A surface crowded with lysine and arginine poses a particular problem for a binder. These long, flexible, positively charged side chains are well solvated, so a partner has to repay the cost of displacing their water while also fitting the uncharged groups between them. The target here, a pentatricopeptide repeat-containing protein from Pentapetalae, presented such a surface along its helices.

Target sequence: MDFLMLITAYGKQGDFIKAKRVLSYMNRNGYVPSVGSHTALMEAYGRGGQYNKGKAVFRRMQTSGPEPSALTYQVILKISVEGNKFKEADAVFEDLIKDEKSPLKPDQNMFHMMIYMHRKAGNYEKARKFFLLNG

The starting design was a helical minibinder of 94 residues: DIDVEIVREIANKDLDEEEVQDGLDEIVLSFEDIVDKQGDRELERLLKRIEREAEKILKYKKKGDRRKYKRAAERLLRLVERFARQSERNRRRR

Computed backbone of the complex, before any changes:
Amino acid sequence: MDFLMLITAYGKQGDFIKAKRVLSYMNRNGYVPSVGSHTALMEAYGRGGQYNKGKAVFRRMQTSGPEPSALTYQVILKISVEGNKFKEADAVFEDLIKDEKSPLKPDQNMFHMMIYMHRKAGNYEKARKFFLLNG
Amino acid sequence: DIDVEIVREIANKDLDEEEVQDGLDEIVLSFEDIVDKQGDRELERLLKRIEREAEKILKYKKKGDRRKYKRAAERLLRLVERFARQSERNRRRR
Repeated sequence: MDFLMLITAYGKQGDFIKAKRVLSYMNRNGYVPSVGSHTALMEAYGRGGQYNKGKAVFRRMQTSGPEPSALTYQVILKISVEGNKFKEADAVFEDLIKDEKSPLKPDQNMFHMMIYMHRKAGNYEKARKFFLLNG
Repeated sequence: DIDVEIVREIANKDLDEEEVQDGLDEIVLSFEDIVDKQGDRELERLLKRIEREAEKILKYKKKGDRRKYKRAAERLLRLVERFARQSERNRRRR
């Protein structure tokens, strides 16, 4: 059984109940969930309307591991924007830009999410800044 | 090992609804993992009570019922401290 494939499928469906069951099974049986498994749970929470729980997973990854990947940042940005967590989305993007030790850099989708978010919030000067930075 | 400070903040500071929700979600998520890893039935029982109090805290925060909010937050703190003590005992018995 490929746990990553299973939890990823539940994540795309927004089925956080089943995604959490997979993670719980791994923990009970001594398996160590990967960064991908945690990210899939975050996606399950976000698509399932549980944006705050997704943020809790992300914060624990930052403090206790496994270290967030590029996909992890894409997912946390997406669920933050969808949950109208604009301040938190800004903080996540700043962490990604300012982390000199990390090889991770914002991709075009992340810039588009930030542009969309700031237009939605009426922050047109900030949206313009992100558009120009992407350019 | 278990950080109970956010529960003290929920009980004693004027946190907004979002901050309370975030803190409660983080606590419950962390404790779920501990229950899974330790398999302790007392921890399971405590977690169910913690979840119930967390629901009440959010309900009373939304209603603006400061008295009931404070009482629920104080009960949550006691449950979280009991959870932490039991979890630490389990870790030492390996």

All structures and outcomes were computed predictions, and none was measured. Each candidate was made by mutating the template, meaning the best design up to that point. Mutations always refer to the binder, and target residues are identified as such.

## Candidate 1: D22→Y

The starting design had no reliable predicted placement on the target, so none of its residues had known partners. D22→Y exchanged a small acid in helix 2 for an aromatic ring. The model rated this candidate less likely to bind. Its placement was also uncertain, leaving excess bulk as only a possible explanation.

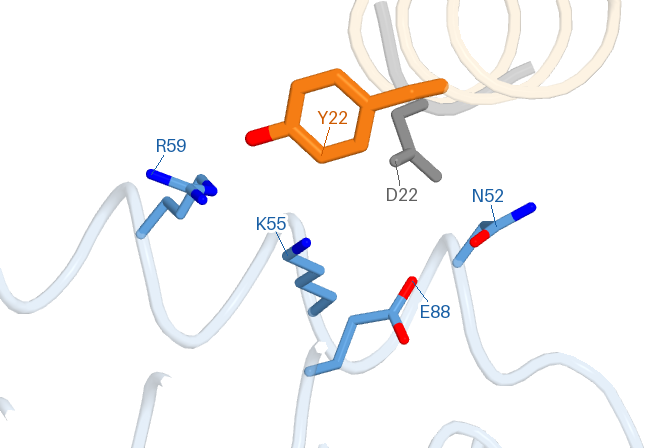
D22→Y near target N52, K55, R59 and E88, with the old side chain in gray, the new one in orange and target residues in blue. The close-ups each come from a single predicted structure, whose polar contacts are dashed; only those that persist from model to model count as bonds in the text.

## Candidate 2: D25→L/D33→W

D25→L/D33→W replaced two helix 2 aspartates with hydrophobic residues. Predicted binding became less likely, and no dependable pose emerged. Giving up negative charge against a basic target may have been costly, but the two mutations' effects could not be separated.

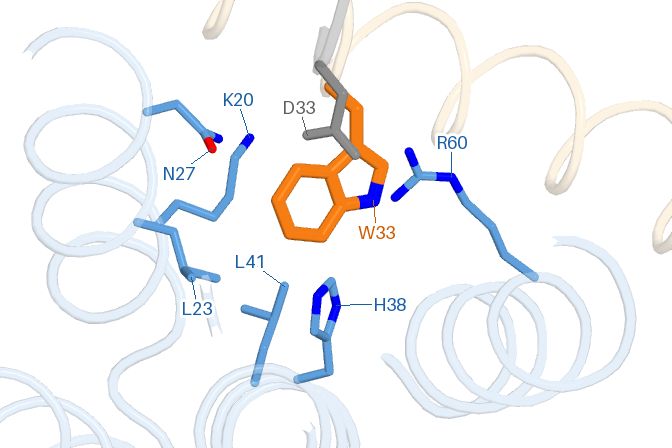
D33→W with target K20, L23, N27, H38, L41 and R60.

## Candidate 3: D25→E/E26→P

D25→E/E26→P lengthened one acid and turned its neighbour into proline. By the model, the pair was less likely to bind than the template. No contacts could be trusted. Proline lacks the backbone NH used in helical hydrogen bonding, which made it a suspect, although it was not tested alone.

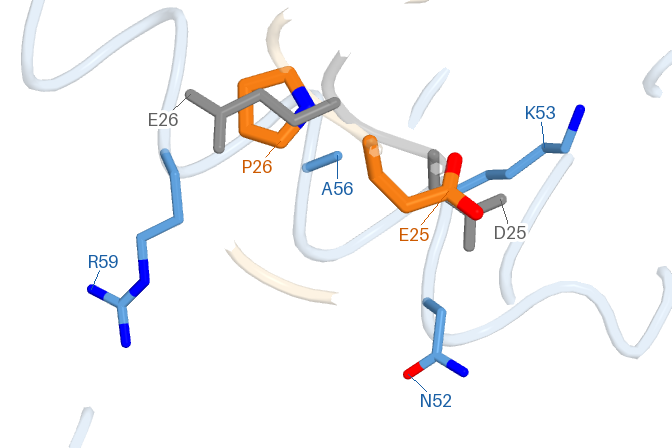
D25→E/E26→P beside target N52, K53, A56 and R59.

## Candidate 4: D36→E

D36→E kept the negative charge late in helix 2 and extended its reach by one methylene group. This candidate was computed to be less likely to bind. Its docking remained unresolved, but the result suggested that side-chain length mattered here even at constant charge.

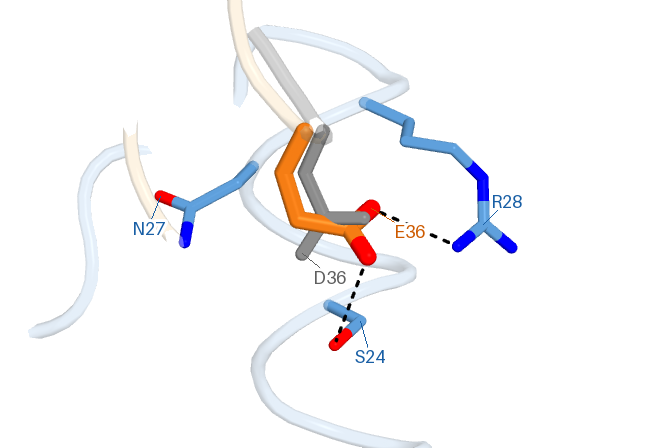
D36→E alongside target S24, N27 and R28.

## Candidate 5: S30→K

In the middle of helix 2, S30→K put a long, positive side chain in place of a small hydroxyl-bearing one. The modelled likelihood of binding fell. With no settled pose, crowding and repulsion from the basic target were both plausible causes.

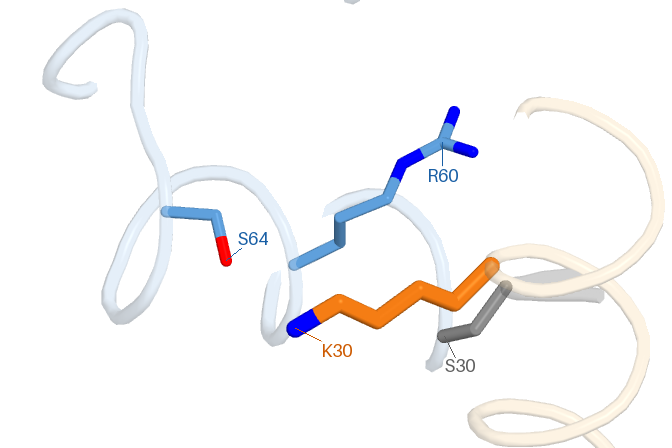
S30→K with target R60 and S64.

## Candidate 6: Q21→R/L29→F

Q21→R/L29→F added a positive charge to helix 2 and swapped a leucine for an aromatic residue. The model judged binding less likely and again could not place the binder with confidence. Either the charge or the larger ring could have been responsible.

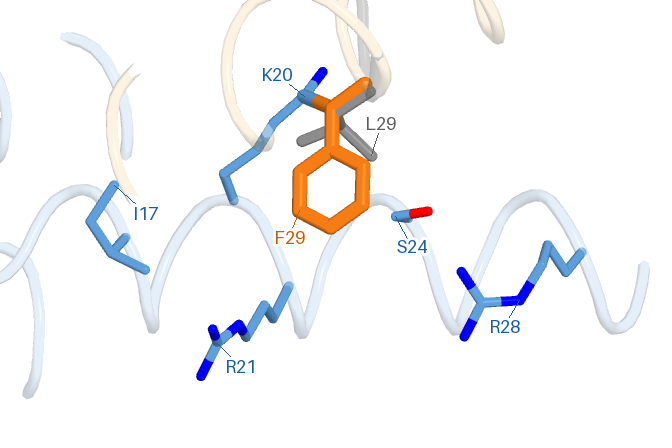
L29→F with target I17, K20, R21, S24 and R28, the old binder overlaid on the new pose.

## Candidate 7: D33→L

D33→L replaced a carboxylate with a hydrocarbon of similar branching. The candidate came out less likely to bind in the prediction. Although its contacts were uncertain, this single mutation suggested that position 33 benefited from an acidic group.

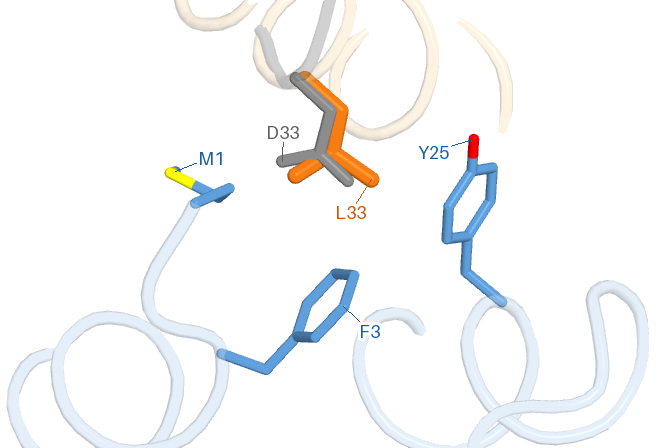
D33→L with target M1, F3 and Y25, the old binder superimposed on the new pose.

## Candidate 8: D36→T

D36→T substituted a neutral, β-branched residue for the acid. Binding was predicted to be less likely, with no clear binding geometry. Since glutamate had also fallen short, the position seemed to favor aspartate's combination of charge and short reach.

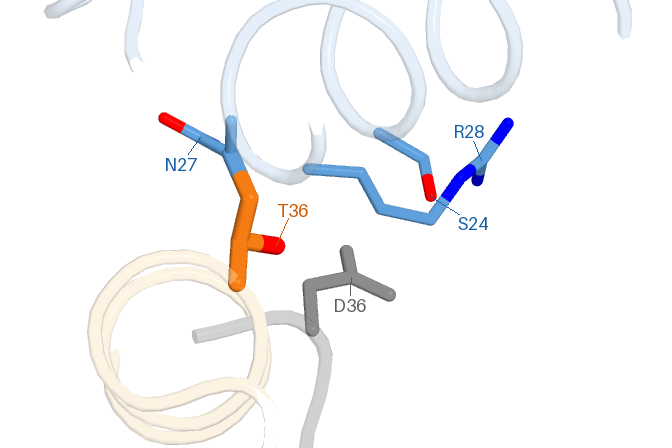
D36→T near target S24, N27 and R28.

## Candidate 9: D25→S

D25→S removed a charge while keeping the side chain small and polar. The model found this version less likely to bind. No reliable contacts explained the result, though weaker overall attraction to the positive surface was a reasonable guess.

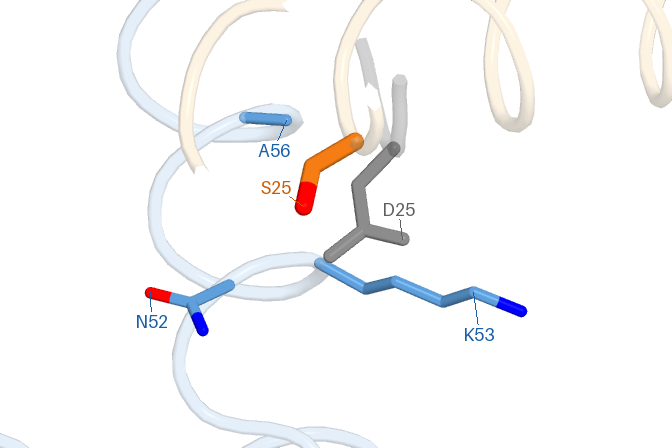
D25→S next to target N52, K53 and A56.

## Candidate 10: E32→P

E32→P exchanged a glutamate within helix 2 for proline. It left the design less likely to bind, by the model, and still without a trustworthy pose. Loss of the acid, distortion of the helix or both might have contributed.

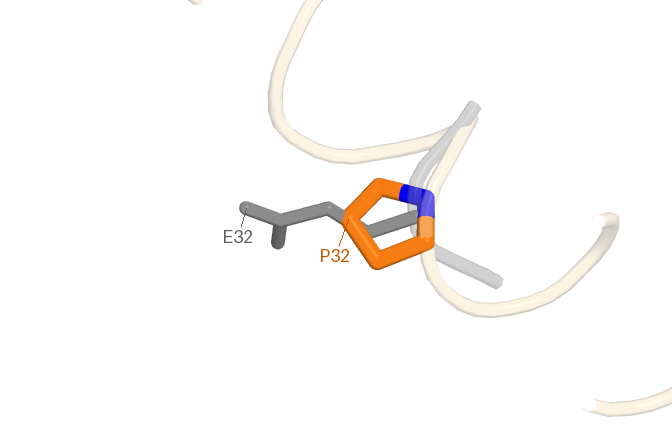
E32→P with the old binder laid over the new pose and no target residue close enough to draw.

## Candidate 11: E32→L

E32→L replaced the same glutamate with a residue well suited to helices. The computed chance of binding dropped, and the placement stayed uncertain. Leucine and proline both removed the carboxylate, so lost charge was the simplest shared explanation.

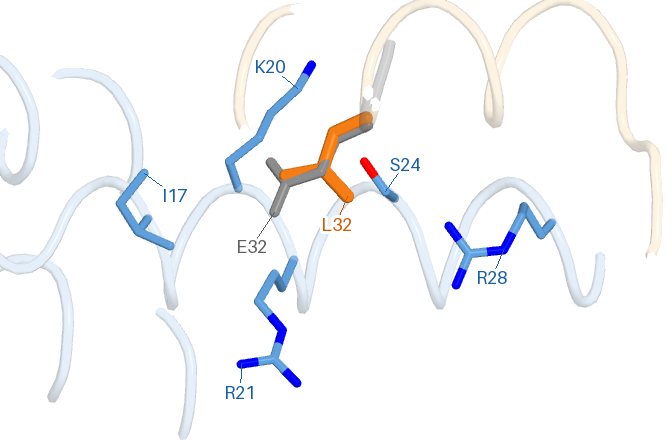
E32→L with target I17, K20, R21, S24 and R28, the old binder aligned to the new pose.

## Candidate 12: S30→A

S30→A removed the hydroxyl from a serine whose partners were unknown. The model rated this candidate more likely to bind. The binder now took up a credible pose, with A30 resting against target R60.

Alanine favors helices more than serine does, and its methyl group could plausibly sit against an arginine without the bulk or charge of the lysine tried earlier. This candidate became the template.

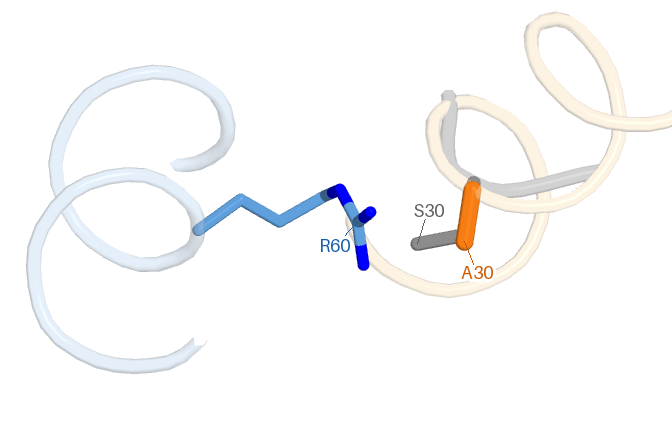
S30→A beside target R60.

## Candidate 13: I27→V/K37→R

I27→V/K37→R made two conservative changes in helix 2. In the template, I27 had no persistent contact with the target, while K37 lay against target N27. Together the mutations made predicted binding more likely.

V27 likewise made no lasting contact, and R37 still lay against target N27. Over in helix 1, binder D3 gained a salt bridge to target R60. Arginine's broad guanidinium group may have fitted the asparagine better, but this comparison could not divide the credit. Both mutations joined A30 in the template.

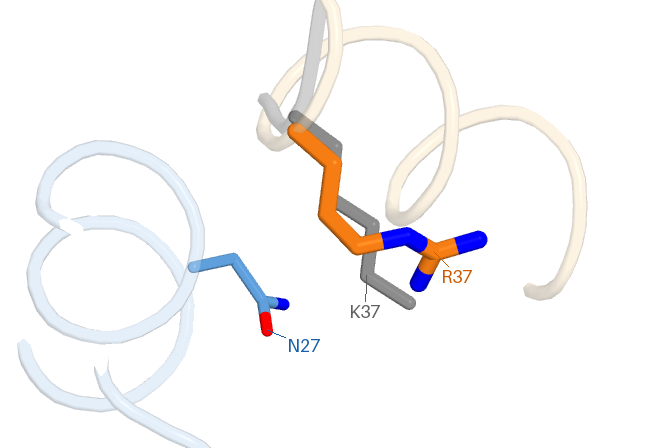
K37→R beside target N27.

## Candidate 14: D25→P

D25→P placed proline where the aspartate had only grazed target N52, K53 and A56. The candidate was far less likely to bind according to the model, which could no longer dock it reliably. Losing the acid may have cost something, as with serine earlier, and proline probably also disturbed the helix carrying most of the interface. Light contact did not mean that a position was free to change.

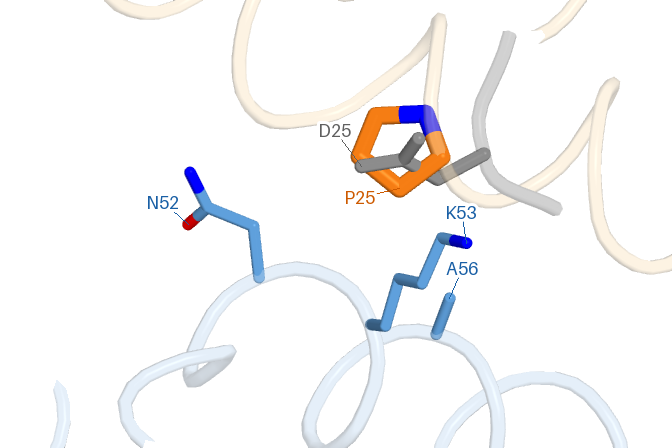
D25→P with target N52, K53 and A56.

## Candidate 15: R37→K

R37→K restored lysine where arginine had leaned on target N27, while retaining V27. The reversal made binding less likely in the model. K37 still touched target N27, but the salt bridge to target R60 passed from binder D3 to binder D33.

This comparison isolated position 37 and supported keeping arginine. As both residues were positive, the advantage presumably lay in shape or in how the binder was seated.

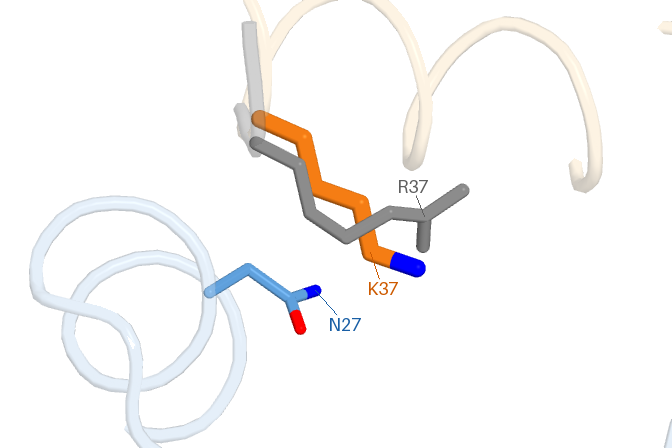
R37→K next to target N27.

## Candidate 16: D33→S

D33→S altered an aspartate that formed a salt bridge with target K20 and a hydrogen bond with target N27. The model ranked the candidate as less likely to bind.

S33 merely brushed target N27. Elsewhere, binder D22 gained a backbone hydrogen bond with target R59, and binder D25 and E26 formed salt bridges with target K53 and R60, respectively. These apparently did not compensate for a carboxylate that could both pair with a charge and accept a hydrogen bond, a reading consistent with the earlier leucine result.

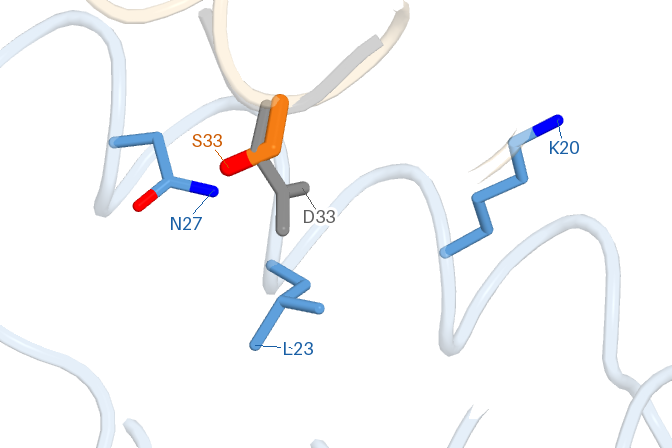
D33→S near target K20, L23 and N27.

## Candidate 17: E32→R

E32→R reversed the charge of a glutamate that lay along target K20 and formed a salt bridge with it. Predicted binding became far less likely, and the well-defined pose was lost. An attractive pair had probably become a repulsive one, in keeping with the preference for an acid suggested by proline and leucine.

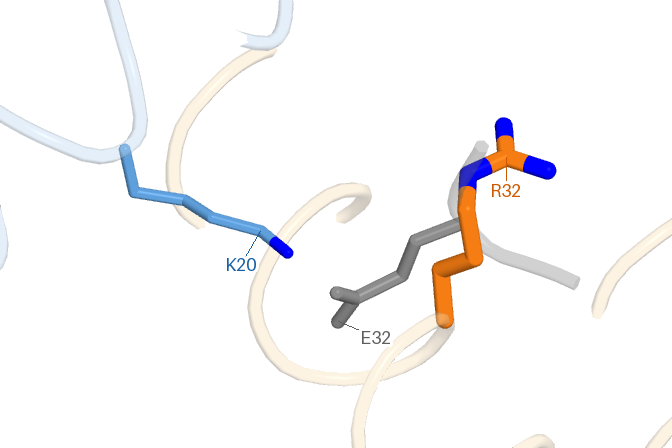
E32→R with target K20.

## Candidate 18: D3→Y/D36→W

D3→Y/D36→W introduced large aromatic residues in helices 1 and 2. D3 had been paired with target R60. D36 had nestled against target S24 and R28, hydrogen bonding to the serine and forming a salt bridge with the arginine.

By the model, this candidate was far less likely to bind, and it had no dependable placement. Lost ion pairs and added bulk were likely causes. Position 36 had already proved sensitive, but neither mutation could be blamed alone.

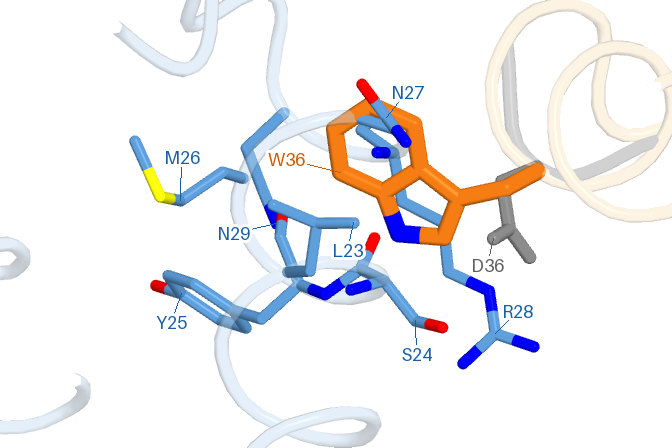
D36→W with target residues L23 through N29, the variant overlaid on the earlier design's pose.

## Candidate 19: D22→T

D22→T put a small, neutral residue in place of an aspartate that formed a salt bridge with target K55. The model found this candidate far more likely to bind. T22 packed against target K55 and R59, while binder E18 also lost its salt bridge to target K55.

Lysine and arginine have hydrocarbon stems beneath their charged tips, and threonine's methyl group may have suited these where the tyrosine tried earlier was too large. Exposed salt bridges can also contribute little, because water competes for both partners. The mutation was kept.

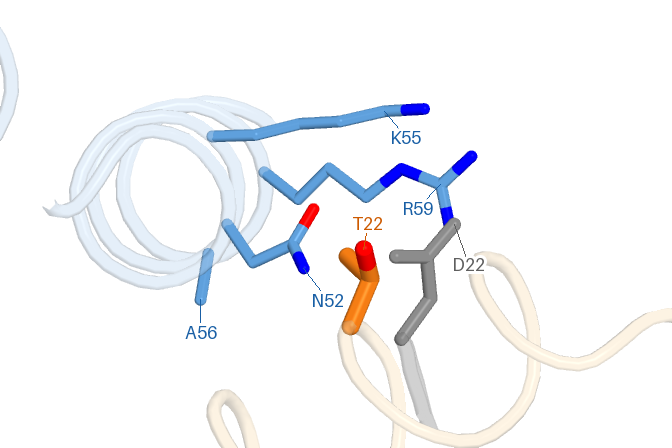
D22→T among target N52, K55, A56 and R59.

## What the predictions favored

The best design was candidate 19, which carried D22→T/I27→V/S30→A/K37→R. It had a confidently modelled interface and was predicted to be far more likely to bind than the starting design.

Final sequence: DIDVEIVREIANKDLDEEEVQTGLDEVVLAFEDIVDRQGDRELERLLKRIEREAEKILKYKKKGDRRKYKRAAERLLRLVERFARQSERNRRRR

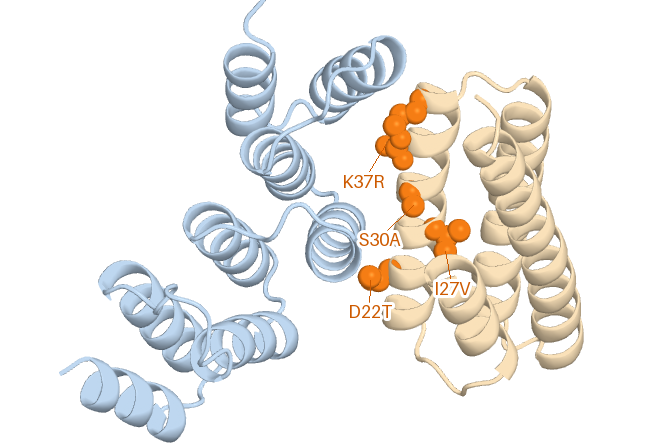
The whole final complex, with the target in pale blue, the binder in pale orange and side chains that differ from the start as orange spheres.

Helix 2 carried most of the interface, and the predictions favored a cluster of acids toward its far end. Binder E32 and D33 paired with target K20, and D33 also hydrogen bonded to target N27. Binder D36 engaged target S24, N27 and R28, with aspartate preferred even over glutamate. Beside this cluster, arginine was favored over lysine at position 37, against target N27.

In the middle of the helix, binder L29 supplied hydrophobic packing against target Y45, A56 and V57, while binder E26 lay against target A56 and paired with target R59. From helix 1, D3 formed a salt bridge with target R60. These roles came from the modelled structure, since none of the three was mutated alone. Position 30 favored a small alanine, although its contact with target R60 was not evident in the final interface. V27 was carried along with no demonstrated benefit of its own.

Near the start of the helix, binder Q21 rested on target N52, and position 22 favored compact, neutral threonine against target K55 and R59. Binder E18 ended up near the like-charged target E88, a possible liability that went untested.

The predictions argued against proline within helix 2, positive charge at positions 30 and 32, and removal of the acids at 25, 32, 33 and 36. No candidate that added an aromatic ring improved on its template. Overall, they favored an unbroken helix with acids facing target K20 and R28, an aliphatic side chain on the hydrophobic patch, and small, uncharged residues at positions 22 and 30.